# Designing an antibody Fv against a bacterial Na/Pi-cotransporter II-like protein

This site asked a binder to handle several kinds of chemistry at once. Its helices, strands and loop placed hydrophobic side chains beside amides and positive charges, so covering the oily parts meant also finding partners for polar groups that would otherwise bond to water. The target was a bacterial Na/Pi-cotransporter II-like protein, or possibly one domain of it.

Target sequence: MVKKVLMCMIKMIDILESRQNLPAAGEVLYSSIKEAIQKNDKLSIDMEGVTSLPSILLNVSIGRIIDEDGVNTLKQYVSFVNITQQQAMRLRDYLNRYEQA

Starting Fv: VH: EVQLVQSGAEVKKPGASVKVSCKASGYTFTGVNMHWVRQAPGQGLEWIGYIFPYDGSTTYARKFQGRVTMTADTSTSTVYMELSSLRSEDTAVYYCARTTPNSFVKLAYWGQGTLVTVSS VL: DVQVTQSPSSLSASVGDRVTITCRSSQSLTGSSFLNYLSWYLHKPGKAPQLLIYETSKRASGVPDRFSGSGSGTDFTLTISSLQPEDFATYYCQQGDIDSTTFGQGTKVEIK

Predicted structure:
Amino acid sequence: MVKKVLMCMIKMIDILESRQNLPAAGEVLYSSIKEAIQKNDKLSIDMEGVTSLPSILLNVSIGRIIDEDGVNTLKQYVSFVNITQQQAMRLRDYLNRYEQA
Amino acid sequence: EVQLVQSGAEVKKPGASVKVSCKASGYTFTGVNMHWVRQAPGQGLEWIGYIFPYDGSTTYARKFQGRVTMTADTSTSTVYMELSSLRSEDTAVYYCARTTPNSFVKLAYWGQGTLVTVSS
Amino acid sequence: DVQVTQSPSSLSASVGDRVTITCRSSQSLTGSSFLNYLSWYLHKPGKAPQLLIYETSKRASGVPDRFSGSGSGTDFTLTISSLQPEDFATYYCQQGDIDSTTFGQGTKVEIK
């Protein structure tokens, strides 16, 4: 059973620092999002201290949620706080690949 | 400390163009968005668009597409907003406003405003 | 594009009153939503706008605790718990994402 860090918020930097590699960190993020969807809870992801969003991390986490549940479900249950302009553009561009015809 | 100092008031005729400058200091110029917002007399705040000085990319409100151009000069830490084909309804105070590094929409710092008057 | 509508357009109040202003968006913002955020500003004639609240409920630096924000989905509220003389101004909500930003039409708070 995956333990909740918080009902409504997790810190991305804590996930990244607690895991040995990016795929493992991505799995924790993925599991947190799936739990929020299953419980019909909203999840806030705090980006403070995070310097980049590598494709490996996104593919294992956000990309899998989109593949399994769809982009609209992701947007409904997940929000980001303390996110930089470059990170926000990175995420928008990542999601646009799924929304293009 | 963060400072945004805009160019002085302008009086223009209909059909002309105006270019307002916003000189930034006290932060990493390329790291955050610079937004432009205006307020016409008796009206509310109206967003025009933003520029990301790091790569010069711009996003404009649909109403201003085709009439507005924003540019950045990293050597002088200055952003410019040019509005063309001016009409009397473009009379307004124009503000530059920047975000914080950890937000792209939180307009925490504002310039003093530049009055642009369009009259025949 | 997401549209935001404020209510009321204006109100008259006395010092010490509790004031509530609402902002309704045309699309759900889901709290501090996925890349879509709701903020509140104060604007006085002759001065630049001032950020009061960001991410629905977070007070900007130096903003007194009598200002609070709340809301989720499509409905958001700015509350001033005890109106002070310096609070007579026009208030704007702002919704924004990476691709666009929209201000509400404003709410003018006037002395009664």

All structures and binding effects here were computed, and would need experiments to confirm them. The prefixes H: and L: mark the antibody's heavy and light chains, and residues without a prefix belong to the target. Numbering runs sequentially along each chain and follows no antibody scheme. Each variant was made from, and compared with, the best design so far, called the template.

## 1. L:D99I

L:D99 in CDR-L3, which formed a salt bridge with R92, was changed to isoleucine. The variant scored far below the template and could not be placed reliably on the target. Isoleucine has no charge, so the likely cost was leaving R92 without its partner.

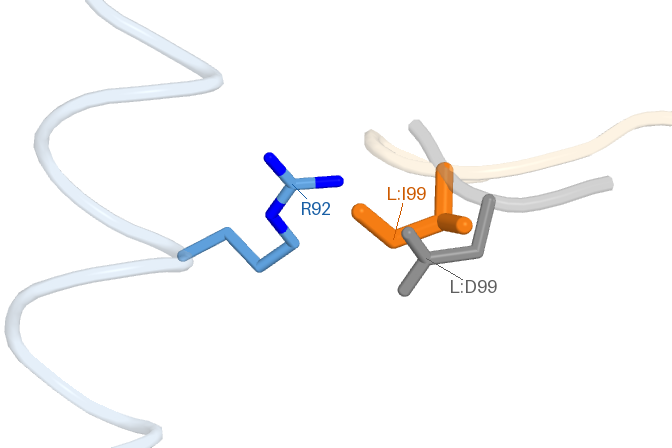
L:D99I near R92, with the variant laid onto the template's pose, the old side chain in gray, the new one in orange and the target in blue. The close-ups each come from a single predicted structure, whose polar contacts are dashed; some don't hold up in repeat predictions, and the text doesn't count them.

## 2. H:N33A

Alanine replaced H:N33 in CDR-H1, which lay against Q85 and hydrogen-bonded to it. This was predicted to diminish binding greatly. No dependable binding geometry emerged, plausibly because a methyl group cannot hydrogen-bond to the glutamine's amide.

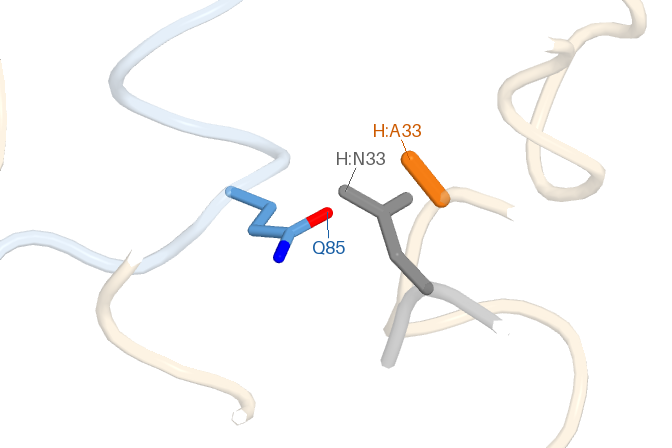
H:N33A beside Q85.

## 3. H:S57M

H:S57 in CDR-H2 only grazed M89 before it was mutated to methionine. The result scored far below the template, and its position on the target was uncertain. Two methionines can pack well together, and the contacts did not explain the loss.

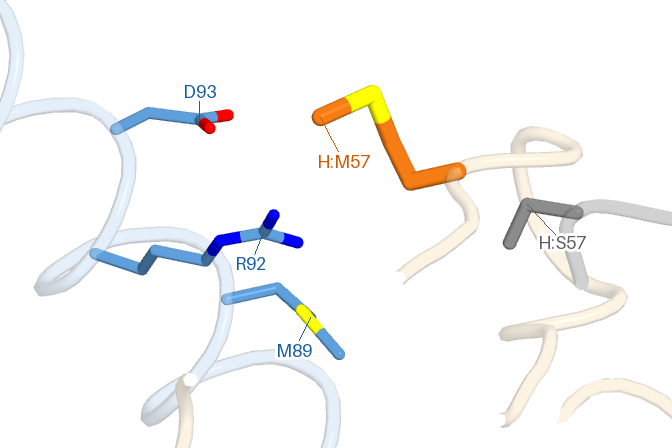
H:S57M with M89, R92 and D93.

## 4. H:N33T

Threonine took the place of H:N33, the hydrogen-bond partner of Q85. Binding was predicted to diminish sharply, and the complex could not be modelled with confidence. Threonine can form hydrogen bonds, so polarity alone was apparently insufficient. Its branched shape may have crowded the position or misdirected the hydroxyl.

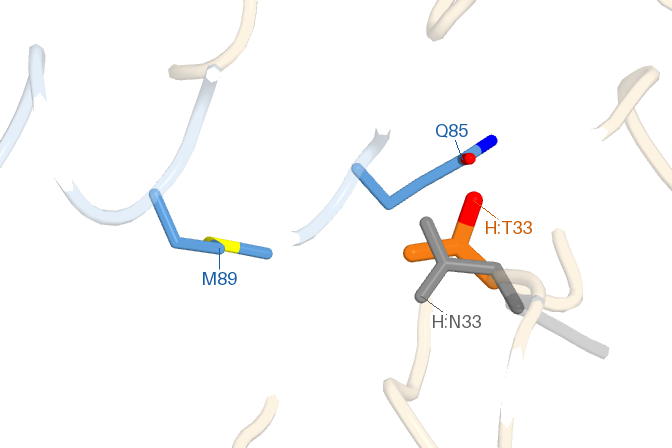
H:N33T with Q85 and M89.

## 5. H:N102Y/L:S33Y

Tyrosines replaced H:N102 in CDR-H3, which rested against N82, and L:S33 in CDR-L1, which brushed S79 and F80. The pair scored below the template and gave no trustworthy placement. Either ring might have fitted poorly where a small polar residue had been, but their effects could not be separated.

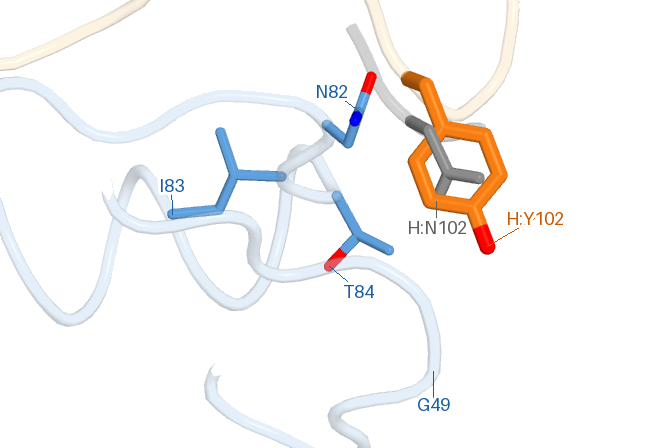
H:N102Y with G49, N82, I83 and T84.

## 6. L:E55I/L:I98D

L:E55 in CDR-L2, in faint contact with V81 and N82, became isoleucine, while L:I98 in CDR-L3, packed against M89 and R92, became aspartate. Together they were predicted to diminish binding greatly, and the docking was left unresolved. Burying a charge against M89 could have cost more than any attraction to R92 repaid, although L:E55I may also have contributed.

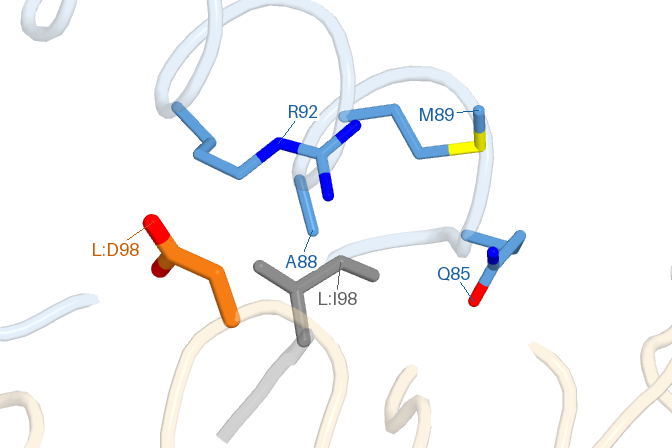
L:I98D laid onto the template's pose, with Q85, A88, M89 and R92.

## 7. H:S57R

H:S57, at the fringe of M89, was changed to arginine. The variant scored about level with the template and was not kept. The arginine lay against M89 but brought its positive charge close to R92, so packing and repulsion may have cancelled. Its tolerance also argued against size alone as the trouble with methionine here.

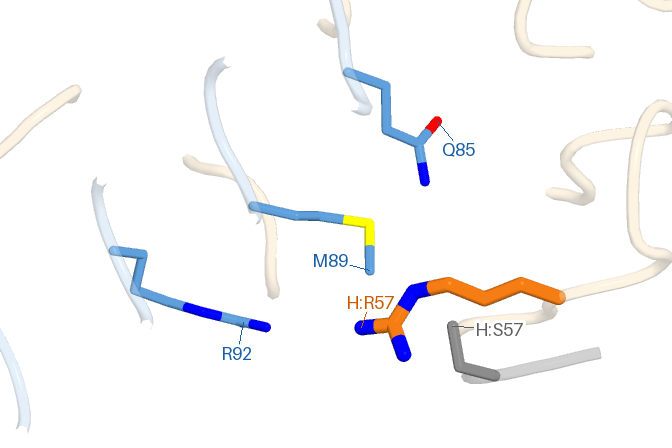
H:S57R with Q85, M89 and R92.

## 8. H:S103N

Asparagine replaced H:S103 in CDR-H3, whose backbone hydrogen-bonded to the backbone of I83. The mutation was predicted to boost binding, and the variant became the template.

H:N103 itself kept only marginal contact with I83. Elsewhere, L:F34 gained a backbone hydrogen bond with the backbone of F80, and L:I98 gained packing against A88. The benefit therefore seemed indirect, perhaps from a shift in the loop that let the light chain settle more closely.

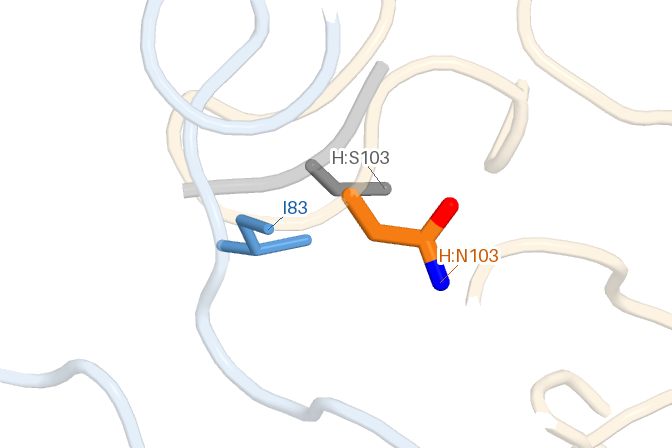
H:S103N beside I83.

## 9. L:T30S

L:T30 in CDR-L1, which just reached K42, was trimmed to serine. Predicted binding was essentially unchanged, and the template stayed. The serine sat against Q76, suggesting that this part of the loop could trade one peripheral contact for another at little cost.

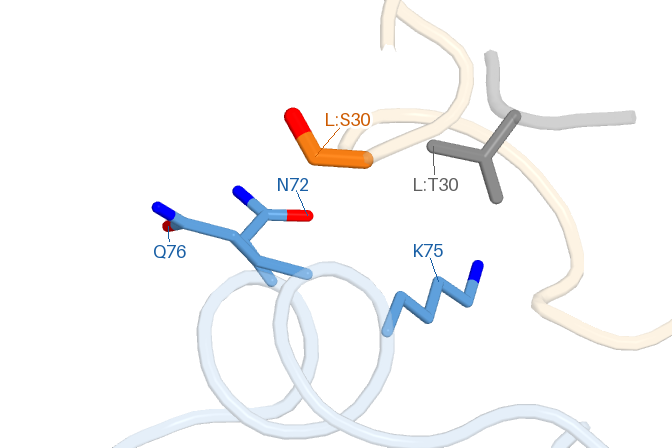
L:T30S with N72, K75 and Q76, the template laid onto the variant's pose.

## 10. H:N102F

H:N102, which leaned on N82, became phenylalanine. This variant scored below the template. The ring touched both N82 and T84, but H:F52 lost its packing with M89, H:F104 lost its packing with Q85, and the backbone bond between L:F34 and F80 disappeared. Accommodating a rigid ring probably disturbed the wider interface, a reading consistent with the tyrosine in variant 5.

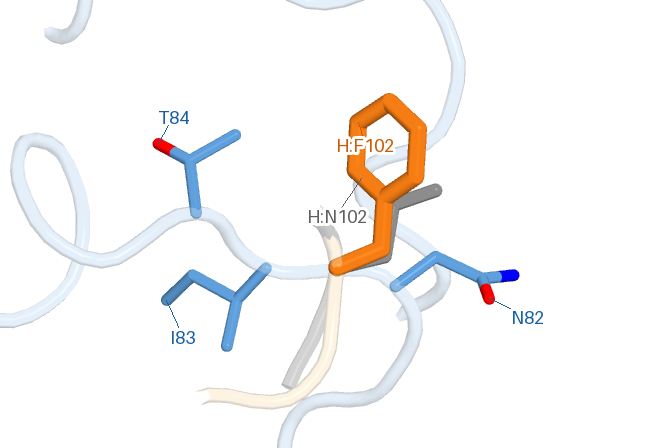
H:N102F with N82, I83 and T84.

## 11. L:I98L/L:D99E

Leucine replaced L:I98, which contacted Q85, A88, M89 and R92, and glutamate replaced L:D99, the salt-bridge partner of R92. The pair scored above the template, and both mutations were carried forward alongside H:S103N.

L:L98 packed against A88, M89 and R92, and L:E99 retained the salt bridge. Unlike variants 1 and 6, this one preserved a hydrophobic residue followed by an acid. Different branching or the longer acidic side chain may have improved the geometry, but neither mutation was tested alone.

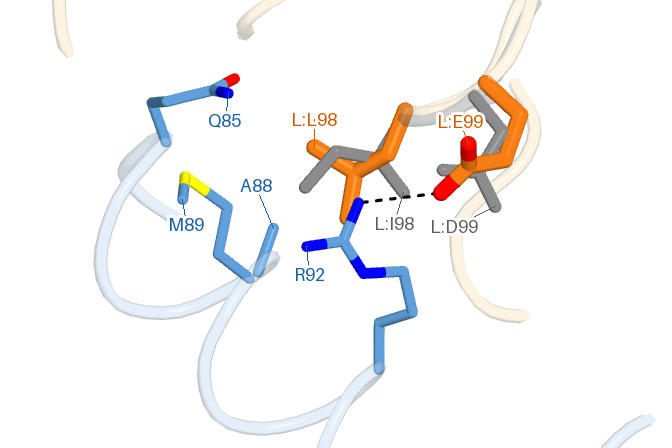
L:I98L/L:D99E with Q85, A88, M89 and R92.

## 12. H:N102R/L:S32G

In this template, H:N102 packed against and hydrogen-bonded to N82, and shared a backbone hydrogen bond with I83. It became arginine, while L:S32, which skimmed K75 and S79, became glycine. The variant scored on a par with the template and was set aside.

H:R102 kept the I83 bond, hydrogen-bonded to the backbones of M47, V50 and N82, and lay along E48, N82 and T84. L:G32 still grazed K75. The cost of ordering and desolvating arginine, or the added flexibility of glycine, may have offset the extra contacts.

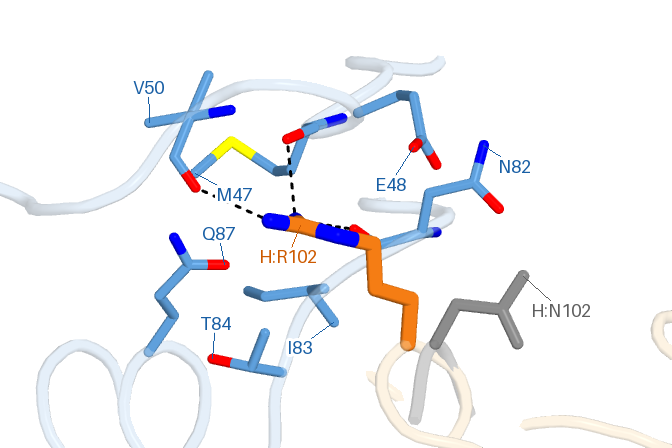
H:N102R with M47, E48, V50, N82, I83 and T84.

## 13. H:D55N

H:D55 in CDR-H2, which made only glancing contact with M89, was changed to asparagine. Binding was predicted to diminish greatly. The faint M89 contact remained, but H:Y50 lost a hydrogen bond to Q85 and H:F104 lost its packing with I83. The aspartate may have supported the arrangement of the heavy-chain loops, since its direct contact did not explain so large an effect.

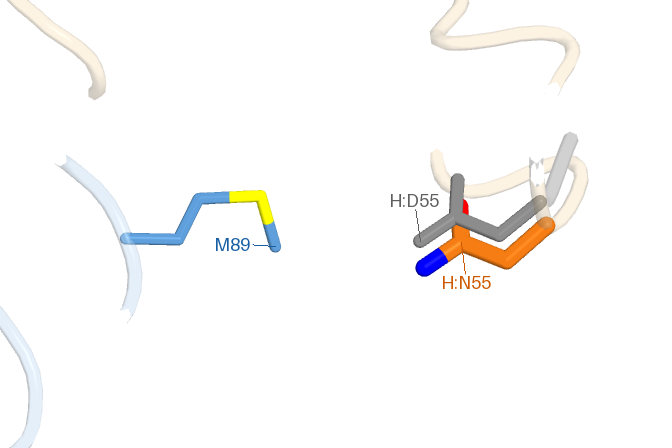
H:D55N beside M89.

## 14. L:G31A

Alanine replaced L:G31 in CDR-L1, which had no persistent contact with the target. The variant scored about the same as the template, so glycine stayed. Alanine found no lasting contact either, and the loop apparently had room for the methyl group.

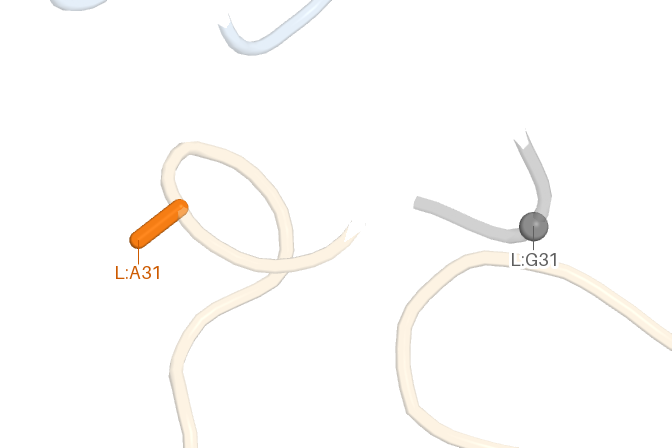
L:G31A, with the template laid onto the variant's pose and no target residue near enough to draw.

## 15. L:Y37H

L:Y37 in CDR-L1, which hydrogen-bonded to the backbone of F80, was mutated to histidine. It scored far below the template. Histidine lost the bond and only brushed F80, probably because its shorter side chain could not reach as far as the tyrosine hydroxyl.

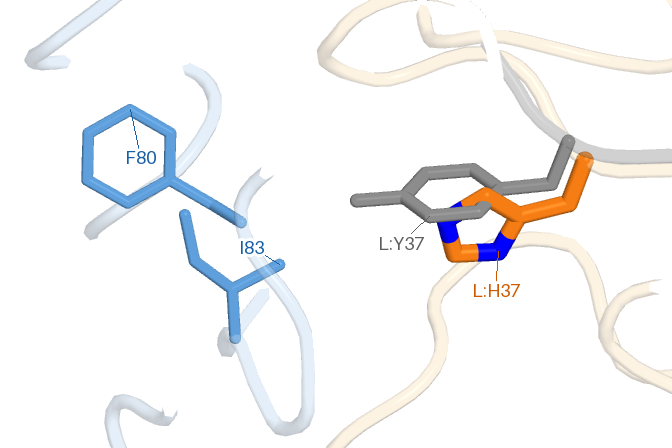
L:Y37H with F80 and I83.

## 16. H:F52Y/H:N102R

H:F52 in CDR-H2, which covered Q85, Q86 and M89, became tyrosine, and H:N102, bonded to N82 and I83, became arginine. The combination was predicted to diminish binding.

The tyrosine kept the same neighbours, the arginine repeated its contacts from variant 12, and L:T30 gained packing against Q76, so the contacts offered no clear explanation. Because the earlier arginine variant had been neutral, the added hydroxyl was a reasonable suspect. That variant also carried L:S32G, however, leaving the cause unsettled.

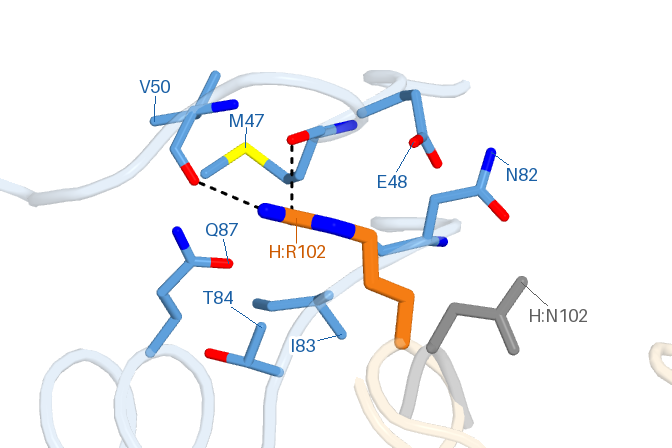
H:N102R among M47, E48, V50, N82, I83 and T84.

## 17. H:N102F/H:F104M

Phenylalanine replaced H:N102, the partner of N82 and I83, and methionine replaced H:F104, which nestled against I83, Q85 and A88. The pair scored far below the template, with no reliable model of the complex. H:N102F alone had been unfavorable in an earlier template, and exchanging the flat ring of H:F104 for a flexible chain may have deepened the loss.

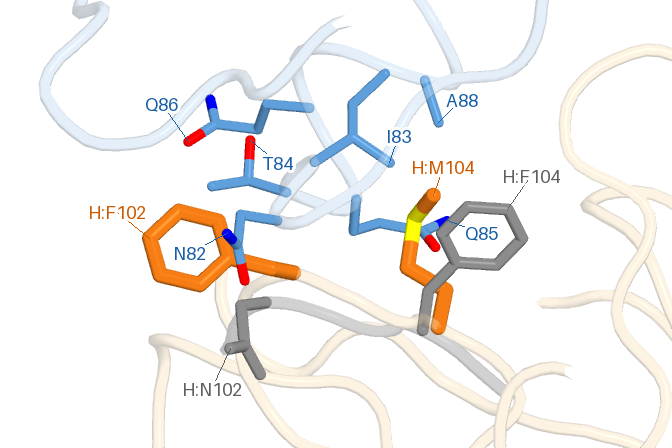
H:N102F/H:F104M laid onto the template's pose, with N82, I83, T84, Q85, Q86 and A88.

## 18. H:N33S

H:N33, which both touched and hydrogen-bonded to Q85, was shortened to serine. This was predicted to boost binding, and the mutation was kept.

Serine preserved the hydrogen bond without the packing, while H:N102 lost its backbone bond with I83. Taken with variants 2 and 4, the result suggested a need for a hydrogen-bonding group in limited space. Alanine lacked the group, and threonine carried an extra methyl beside it.

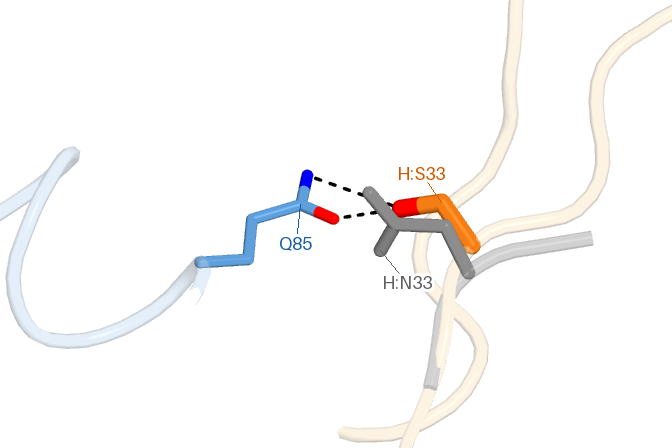
H:N33S beside Q85.

## The final design

The best design carried H:N33S/H:S103N/L:I98L/L:D99E. It scored far above the starting Fv, and its interface was predicted with moderate confidence.

Final Fv: VH: EVQLVQSGAEVKKPGASVKVSCKASGYTFTGVSMHWVRQAPGQGLEWIGYIFPYDGSTTYARKFQGRVTMTADTSTSTVYMELSSLRSEDTAVYYCARTTPNNFVKLAYWGQGTLVTVSS VL: DVQVTQSPSSLSASVGDRVTITCRSSQSLTGSSFLNYLSWYLHKPGKAPQLLIYETSKRASGVPDRFSGSGSGTDFTLTISSLQPEDFATYYCQQGDLESTTFGQGTKVEIK

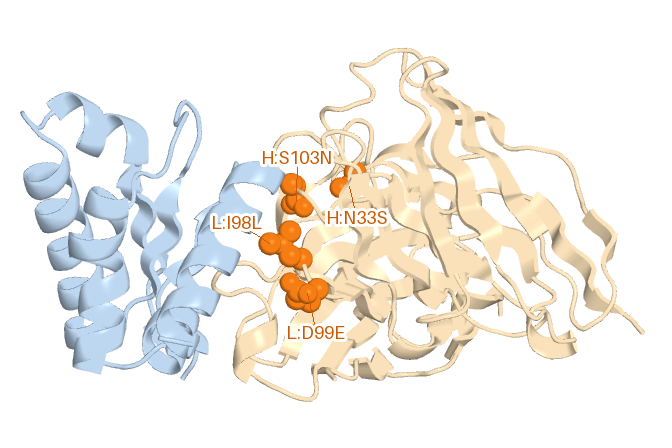
The whole final complex, with the target in pale blue, the binder in pale orange and the side chains that differ from the start as orange spheres.

## What this target wanted from a binder

On the helix bearing Q85 to R92, the predictions favored a small hydrogen-bonding side chain at H:33 for Q85, an aliphatic one at L:98 against A88 and M89, and an acid at L:99 for R92. Serine, leucine and glutamate made the best set tried. The rings of H:F52 and H:F104 supplied the packing around Q85.

Along the strand, the favored design used L:Y37 to reach the backbone of F80. L:F34 paired its backbone with V78 and F80 and packed among L74, K75, F80 and L95, while L:L35 covered F80, I83 and A88, though neither of these two was varied. Asparagine at H:103 and aspartate at H:55 were also preferred, despite little direct contact.

The predictions argued against removing the acid at L:99 or H:55, shortening L:Y37 to histidine, placing alanine or threonine at H:33, methionine at H:57, or an aromatic ring at H:102. Variants that added contacts through arginine brought no net gain. Overall, the predictions favored modest changes in length and shape that preserved each position's chemistry.